# Minibinder design against a Neptuniibacter DUF3081 protein

The target is a DUF3081 domain-containing protein from Neptuniibacter.

Target sequence: MYSEKELKVDLVKTLSVFNTVLDHGEKLSDGHYLYSGIQAKHDQDGYTLTLLDSQVTLNLFFHNKYQAQFERRSHFDEFLHKIERIYHKHH

Starting binder sequence: QHPIELGVEEGPQILVEYDPKKRKFEIVAFAREEDFESVAKFFNLNVEEVKTAEDVVRALRRKFKGIKVTSRRSGGLYRFKMEIPEEEYLQ

Predicted structure:
């Protein structure tokens, strides 16, 4: 389990990308949005915002908290690179 | 276009970005219904008048001249998107 300091997730950038996926993404049959290899979803009451790909799930909570699920650090690094790419494409 | 703040401990997540080409603040607020009062407080709106998403939008339009604002709902999650002229936001 990696600490939040070790993962160094930029929550502002990440939330911005969540918004971008909702704006530019394709709405899938399950209600998720997909854009540039990243899916976005949220729980029914809107408390948890989620970004994911085939290997990584990143949950955003209130209070500037997050939880990342992945098997290998390289998978998470690749995921963050996708996040960075989307962010910079739209900024 | 860079995020200026990510505000919230217990409430909506709000992205504020400045667009120097348009001279506008581009703002997105992710909120649940119980967060509408906190959204109103963030924008210094009359908190007693915001019970629905429509109320929030109306209050924003009354306060900020030249604002463009919309709301979208998915389940319990609301997304308020707005563009506020620089001079209106900073006064």
């Amino acid at each position: 389990m990696y600490s939040e300091k070790e993962l160094k997730v930029d929550l502002v950038k990440t939330l911005s990308v969540f918004n971008t996926v909702l704006d530019h993404g394709e709405k899938l049959s399950d209600g998720h949005y997909l854009y540039s290899g990243i899916q976005a979803k949220h729980d029914q009451d809107g408390y948890t915002l989620t970004l994911l790909d085939s290997q990584v799930t990143l949950n955003l909570f209130f209070h500037n908290k997050y939880q990342a699920q992945f098997e290998r650090r390289s998978h998470f690094d690749e995921f963050l690179h996708k996040i960075e790419r989307i962010y910079h494409k739209h900024h | 276009q860079h995020p200026i703040e990510l505000g919230v401990e217990e409430g909506p997540q709000i992205l504020v970005e400045y667009d120097p080409k348009k001279r506008k603040f581009e703002i997105v607020a992710f909120a649940r219904e119980e967060d509408f009062e906190s959204v109103a407080k963030f924008f210094n709106l009359n908190v007693e008048e915001v019970k629905t998403a429509e109320d929030v939008v109306r209050a924003l339009r009354r306060k900020f001249k030249g604002i463009k604002v919309t709301s979208r709902r998915s389940g319990g999650l609301y997304r308020f998107k707005m563009e506020i002229p620089e001079e209106e936001y900073l006064q």

All structures and binding outcomes here come from computational prediction, not from measurement.

## Step 1: Binder positions 1, 6 and 79

With Gln1 to Thr, Leu6 to Arg and Arg79 to Met, predicted affinity falls sharply, and the model cannot place the binder reliably. In the starting design, loop residues Gln1 and Leu6 respectively graze target His91 and rest on target Val12. Strand residue Arg79 hydrogen-bonds to target Asn19, lies against Leu22 and forms a salt bridge with Asp23. Methionine cannot supply that charge, and arginine is a poor partner for valine, so either may contribute. The starting sequence remains the working design.

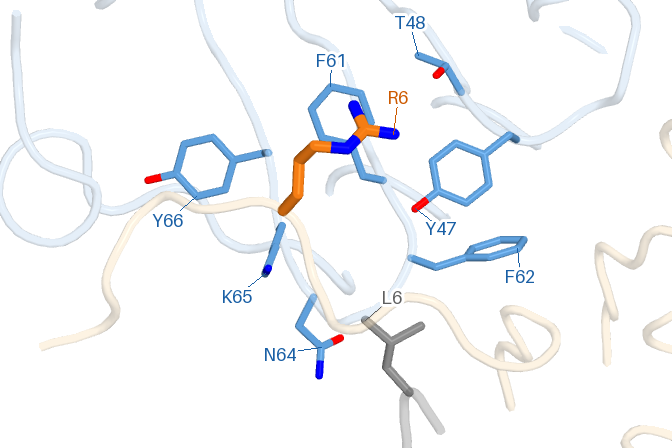
Leu6 to Arg, overlaid on the earlier pose near target Tyr47, Phe61 and Phe62, with the old side chain gray, the new one orange and target residues blue. In every panel, a dashed line is a polar contact in that particular model; the discussion ignores those that don't recur across predictions.

## Step 2: Binder positions 17 and 32

Glu17 to Thr with Arg32 to Tyr is predicted to impair binding severely, leaving no dependable pose. Glu17 reaches from the first strand to hydrogen-bond with target His91, while loop residue Arg32 lies across target Gly46, Tyr47 and Phe62. Threonine may be too short and tyrosine too rigid to replace them. Neither is kept.

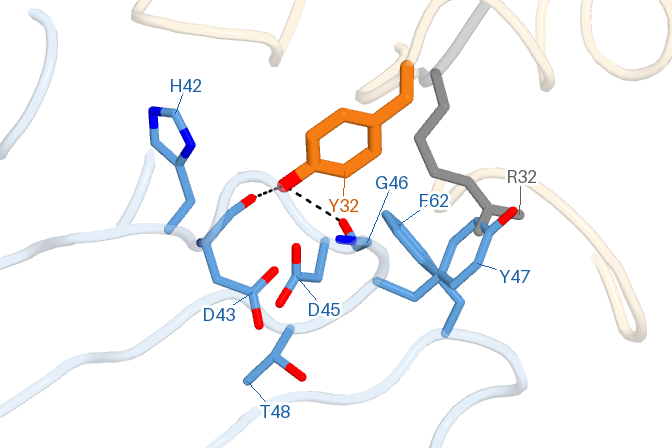
Arg32 to Tyr, with target Gly46, Tyr47 and Phe62.

## Step 3: Binder positions 10 and 79

Computed binding goes down steeply with Glu10 to Arg and Arg79 to Asp, and the complex becomes uncertain. Loop residue Glu10 normally leans on target His63. Aspartate at binder position 79 would face target Asp23 with a like charge, a plausible cause, although the other charge reversal could also matter. Both are dropped.

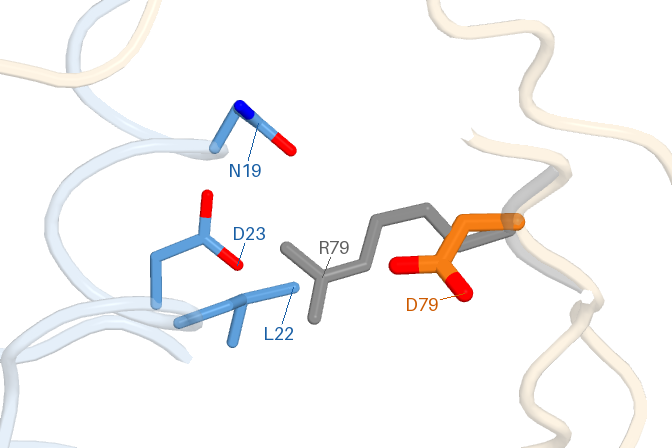
Arg79 to Asp, overlaid on the earlier pose beside target Asn19, Leu22 and Asp23.

## Step 4: Binder positions 13, 56 and 76

Together, Gln13 to Arg, Val56 to Leu and Gly76 to Lys are predicted to improve binding. On the first strand, Arg13 retains glutamine's packing against target Leu15 and Phe62 and its hydrogen bond to the Phe61 backbone. It also reaches target Leu49 and the backbones of Tyr47 and Leu60. Arginine's long stem and hydrogen-donating tip seem suited to this mix of nonpolar side chains and carbonyls.

Loop residue Lys76 preserves the backbone hydrogen bond to target Gln44 and adds a salt bridge with Asp45. Helix residue Leu56 makes no lasting target contact. The pose shifts, and binder Leu77 leaves target Leu49. Credit cannot be divided, and all three enter the working design.

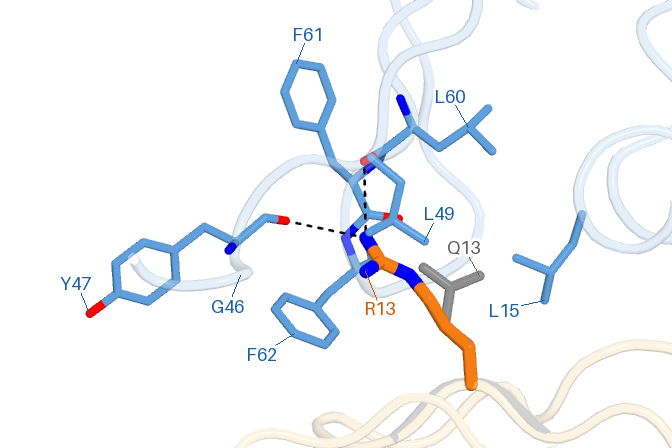
Gln13 to Arg, with target Leu15, Tyr47, Leu49, Leu60, Phe61 and Phe62.

## Step 5: Binder positions 5, 22 and 55

The combination of Glu5 to Gly, Lys22 to Arg and Asp55 to Glu is computed to be highly unfavorable, with no credible pose. None of the original residues, in loops at 5 and 22 and a helix at 55, touches the target consistently, so contacts do not explain the loss. The working design stands.

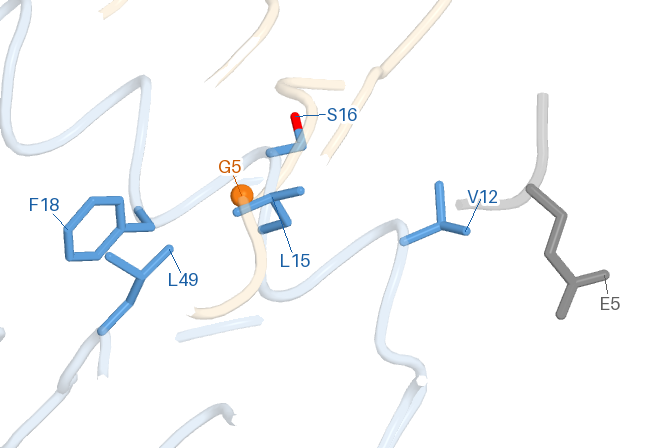
Glu5 to Gly, overlaid on the earlier pose near target Val12, Leu15 and Ser16.

## Step 6: Binder positions 8 and 17

Predicted affinity falls steeply after Val8 to Met and Glu17 to Lys, and the binder's placement is unresolved. Loop residue Val8 has no stable target contact, and Glu17 only brushes target His91 in the working design. Lysine could be a poor match for that histidine, but so faint a contact makes this tentative. The pair is discarded.

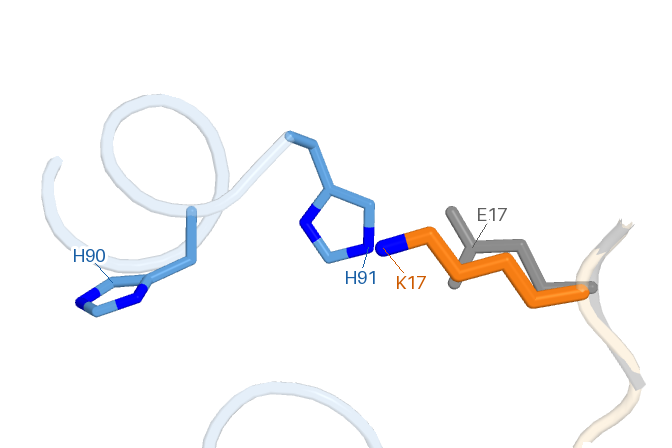
Glu17 to Lys, overlaid on the earlier pose beside target His90 and His91.

## Step 7: Binder positions 15 and 77

Leu15 to Phe and Leu77 to Tyr are predicted to impair binding greatly, and no trustworthy complex emerges. Both sit on strands: binder Leu15 fits against target Leu15 and Ser16, and binder Leu77 against target His42 and Gly46. Aromatic rings may be too bulky at one or both sites. The leucines stay.

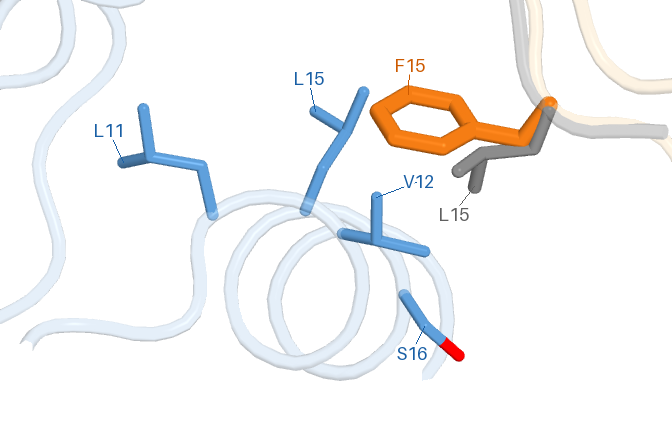
Leu15 to Phe, overlaid on the earlier pose against target Val12, Leu15 and Ser16.

## Step 8: Binder positions 13 and 76

With Arg13 to Leu and Lys76 to Leu, computed binding goes far down. Leu13 still packs against target Leu15, Leu49 and Phe62, but arginine's hydrogen bonds to the target backbone disappear. Leu76 holds the backbone bond to target Gln44 and touches Asp45 without a salt bridge. Since the packing survives, the lost polar interactions probably matter at one or both positions. Arg13 and Lys76 are retained.

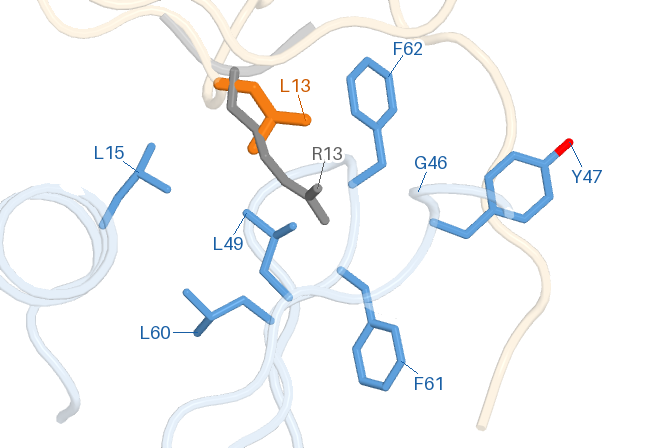
Arg13 to Leu, with target Leu15, Tyr47, Leu49, Leu60, Phe61 and Phe62.

## Step 9: Binder positions 17 and 28

Glu17 to Val with Val28 to Thr is computed to be strongly unfavorable. Val17 skims target Ser16 instead of His91. On the second strand, Thr28 adds a hydrogen bond to target Asn19, which valine simply packs against, but binder Arg79 loses its bond to the Asn19 backbone. Binder Arg13 gains a bond to the target Gly46 backbone and leaves target Leu15, while binder Val8 and Leu15 gain packing. These mixed changes identify no clear cause, and neither substitution is adopted.

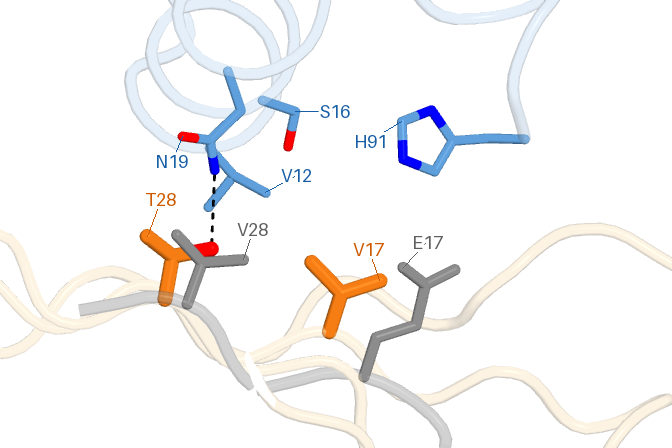
Glu17 to Val and Val28 to Thr, with target Val12, Ser16, Asn19 and His91.

## Step 10: Binder positions 7, 75 and 81

Gly7 to Asp, Gly75 to Pro and Lys81 to Arg bring a large fall in predicted affinity and an unreliable pose. Gly7 has no regular target partner, Gly75 grazes target Gln44, and strand residue Lys81 pairs with target Asp23. Arginine keeps that positive charge, so suspicion falls on the loop glycines, particularly a rigid proline just before binder Lys76. The set is rejected.

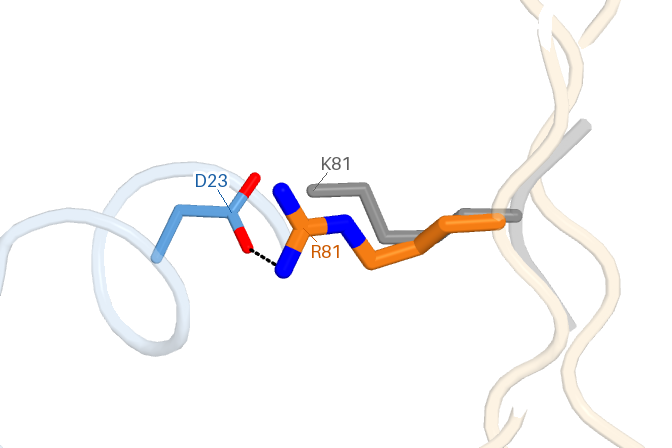
Lys81 to Arg, with target Asp23.

## Step 11: Binder positions 5 and 60

Computed binding goes up with Glu5 to Gly and Leu60 to Ile. Gly5 now lightly touches target Val12, helix position 60 stays off the interface, and binder Arg13 loses its packing on target Leu15. These contacts hardly explain the gain, which might reflect loop freedom or internal packing. Gly5 also appears in step 5, so that loss probably involves its companions. Both substitutions join the working design.

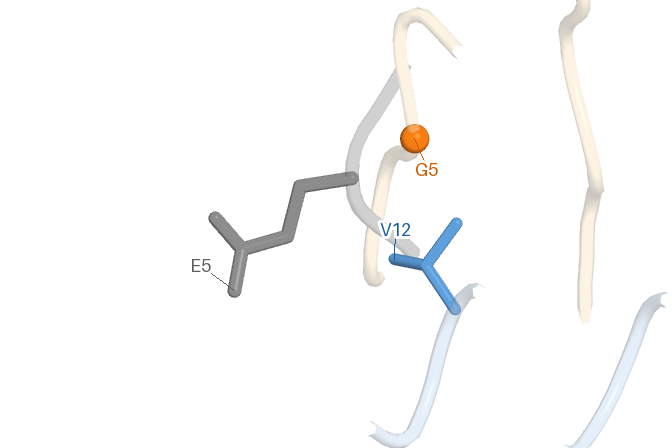
Glu5 to Gly, with target Val12.

## Step 12: Binder positions 12 and 44

Predicted affinity rises with Pro12 to Val and Asn44 to Arg, both in loops. Val12 makes a glancing contact with target Phe62 that proline lacks, while position 44 remains without a steady target partner. Removing proline may help neighboring Arg13 settle, though the contacts do not establish this. Both are carried forward.

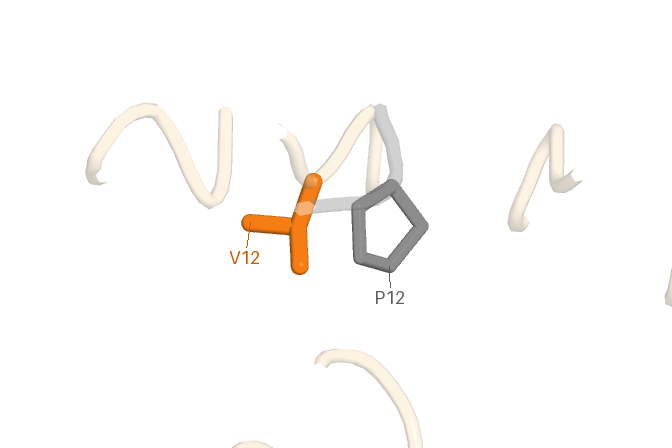
Pro12 to Val, with no target residue close enough to show.

## Step 13: Binder positions 1, 23 and 33

Gln1 to Gly, Arg23 to Lys and Glu33 to Gln leave computed binding essentially unchanged. Terminal Gly1 newly brushes target His91, while strand position 23 and helix position 33 stay clear of the target. Binder Arg32 slips off target Asp45 at no apparent cost. The working design is kept.

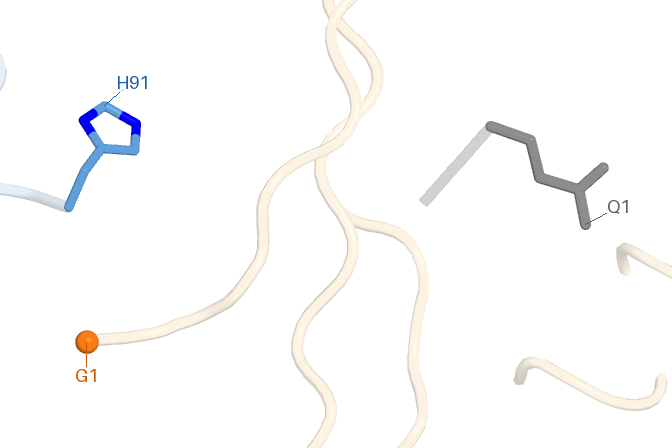
Gln1 to Gly near target His91, with the old binder overlaid on the new pose.

## Step 14: Binder positions 27 and 65

Predicted affinity holds about level with Ile27 to Val, on the second strand, and Lys65 to Pro, in a loop. Neither position engages the target before or after. Binder Arg13 loses its hydrogen bond to the target Leu60 backbone, suggesting that this particular bond is dispensable. Neither substitution is taken up.

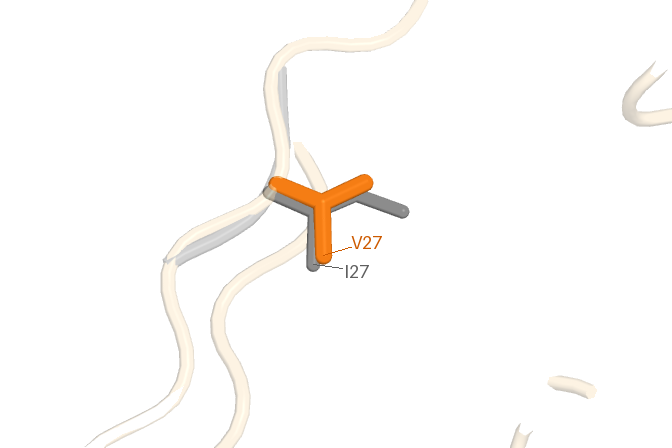
Ile27 to Val, with no target residue within drawing range.

## Step 15: Binder positions 4, 15 and 17

Ile4 to Trp, Leu15 to Asn and Glu17 to Val are predicted to impair binding substantially. Loop position 4 loses a faint touch on target Val12. Asn15 hydrogen-bonds to that valine's backbone but puts a polar group against target Val12 and Leu15. Val17 gives up the hydrogen bonds that Glu17 now makes with target Ser16 and His91. Mismatched polarity at 15 and 17 is a likely explanation, and binder Phe30's added packing on target Leu49 does not compensate. All three are set aside.

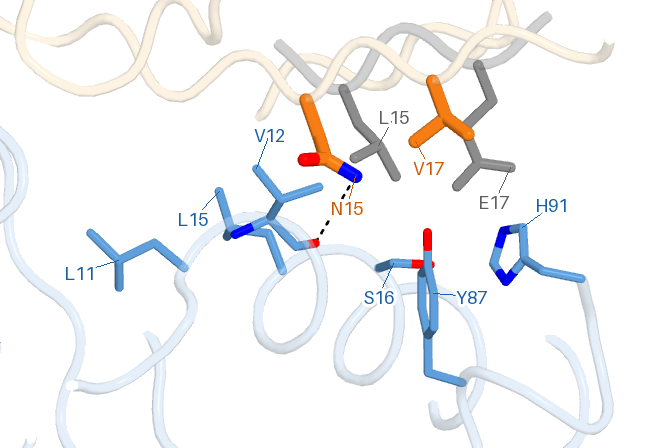
Leu15 to Asn and Glu17 to Val, with target Val12, Leu15, Ser16, Tyr87 and His91.

## Step 16: Binder positions 10, 13 and 32

With Glu10 to Lys, Arg13 to Lys and Arg32 to Glu, computed binding goes down sharply and no convincing pose remains. Glu10 only skims target His63, but Arg13 bonds to the backbones of target Gly46, Tyr47 and Leu60, a spread that lysine's smaller tip may not cover. Glu32 would also bring negative charge beside target Asp45, where Arg32 rests. None is retained.

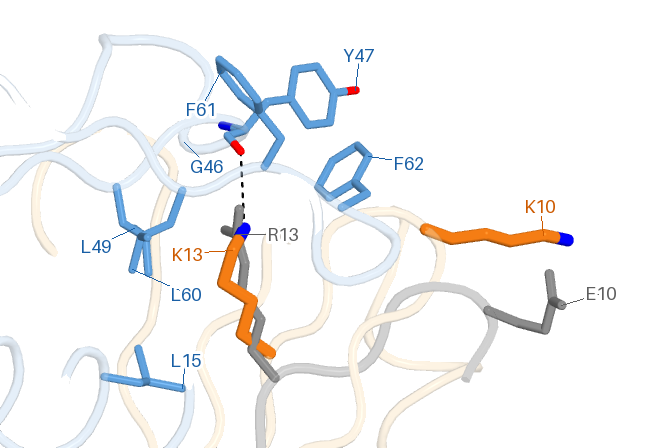
Arg13 to Lys and Glu10 to Lys, with target Gly46, Tyr47, Leu49, Leu60 and Phe62.

## Step 17: Binder positions 4 and 22

The loop substitutions Ile4 to Thr and Lys22 to Arg are computed to be roughly neutral. Position 4 loses its marginal contact with target Val12, position 22 stays away from the target, and binder Arg13 again releases the target Leu60 backbone. Tolerance of Arg22 here points tentatively to Asp55 to Glu in step 5, although the background differs. The working design is unchanged.

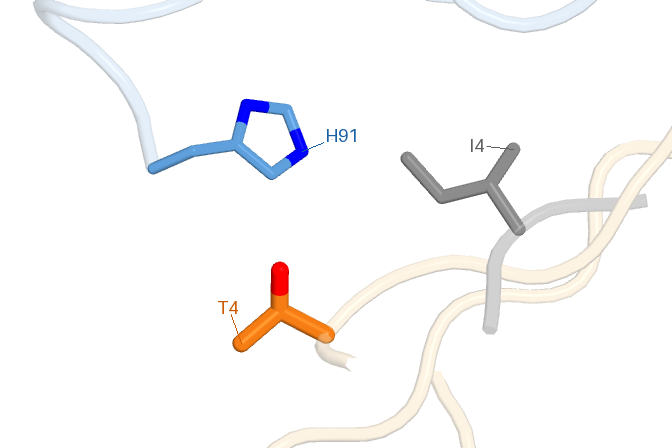
Ile4 to Thr near target His91, with the old binder overlaid on the new pose.

## Step 18: Binder positions 38 and 72

Ser38 to Asn, in a helix, and Arg72 to Lys, on a strand, make little difference to predicted affinity. Neither site has a persistent target contact. Binder Arg13 regains target Leu15, while binder Phe30 leaves target Asn19 and binder Arg32 leaves target Gly46 and Phe62, so this packing appears somewhat adaptable. Neither substitution is kept.

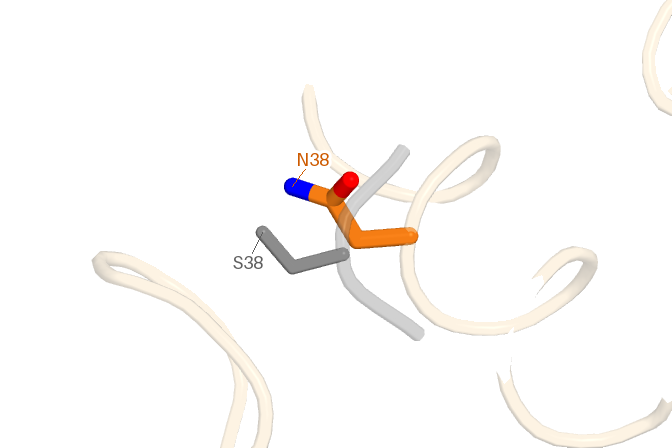
Ser38 to Asn, with no target residue near enough to appear.

## What the predictions favor

The best design is the working design from step 12, with far better predicted binding than the start and a confidently modelled interface. It carries Glu5 to Gly, Pro12 to Val, Gln13 to Arg, Asn44 to Arg, Val56 to Leu, Leu60 to Ile and Gly76 to Lys.

Final binder sequence: QHPIGLGVEEGVRILVEYDPKKRKFEIVAFAREEDFESVAKFFRLNVEEVKTAEDLVRAIRRKFKGIKVTSRRSGKLYRFKMEIPEEEYLQ

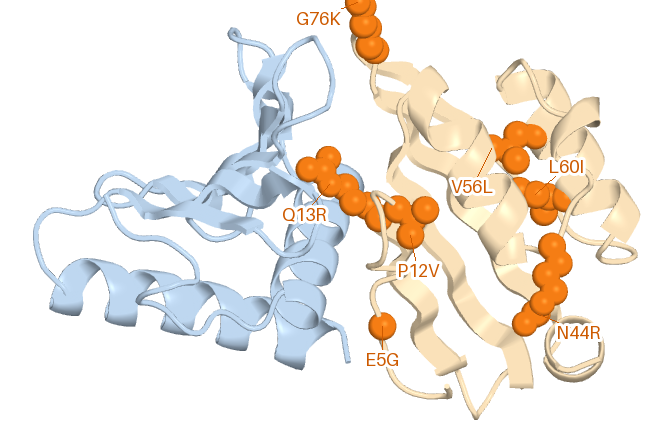
The whole final complex, with the target pale blue, the binder pale orange and side chains that differ from the start as orange spheres.

Every step changes several residues, so preferences at single positions are inferences. The predictions favor a nonpolar patch, binder Leu15, Val28 and Phe30, against the target helix spanning Leu15 to Leu22. Beside it, binder Arg13 packs on target Leu49 and Phe62 and donates hydrogen bonds to the backbone around Gly46 and Tyr47. Binder Arg32 and Asp35 also cover target Phe62, while Ser74 and Leu77 meet target His42.

Positive side chains suit the target's aspartates: binder Lys76 for Asp45, and Arg79 and Lys81 for Asp23. Binder position 17 appears to need a long hydrogen-bond acceptor for target Ser16 and His91, since every variant replacing its glutamate is predicted to bind far worse.

The predictions argue against acidic residues at binder positions 32 and 79, removing the charge at 76 or 79, and leucine or lysine at 13. They also discourage polar residues at 15 and 28, aromatic rings at 15, 32 and 77, and proline at 75. Positions with little or no target contact are worth exploring cautiously, as changes there accompany both gains and large losses in predicted binding.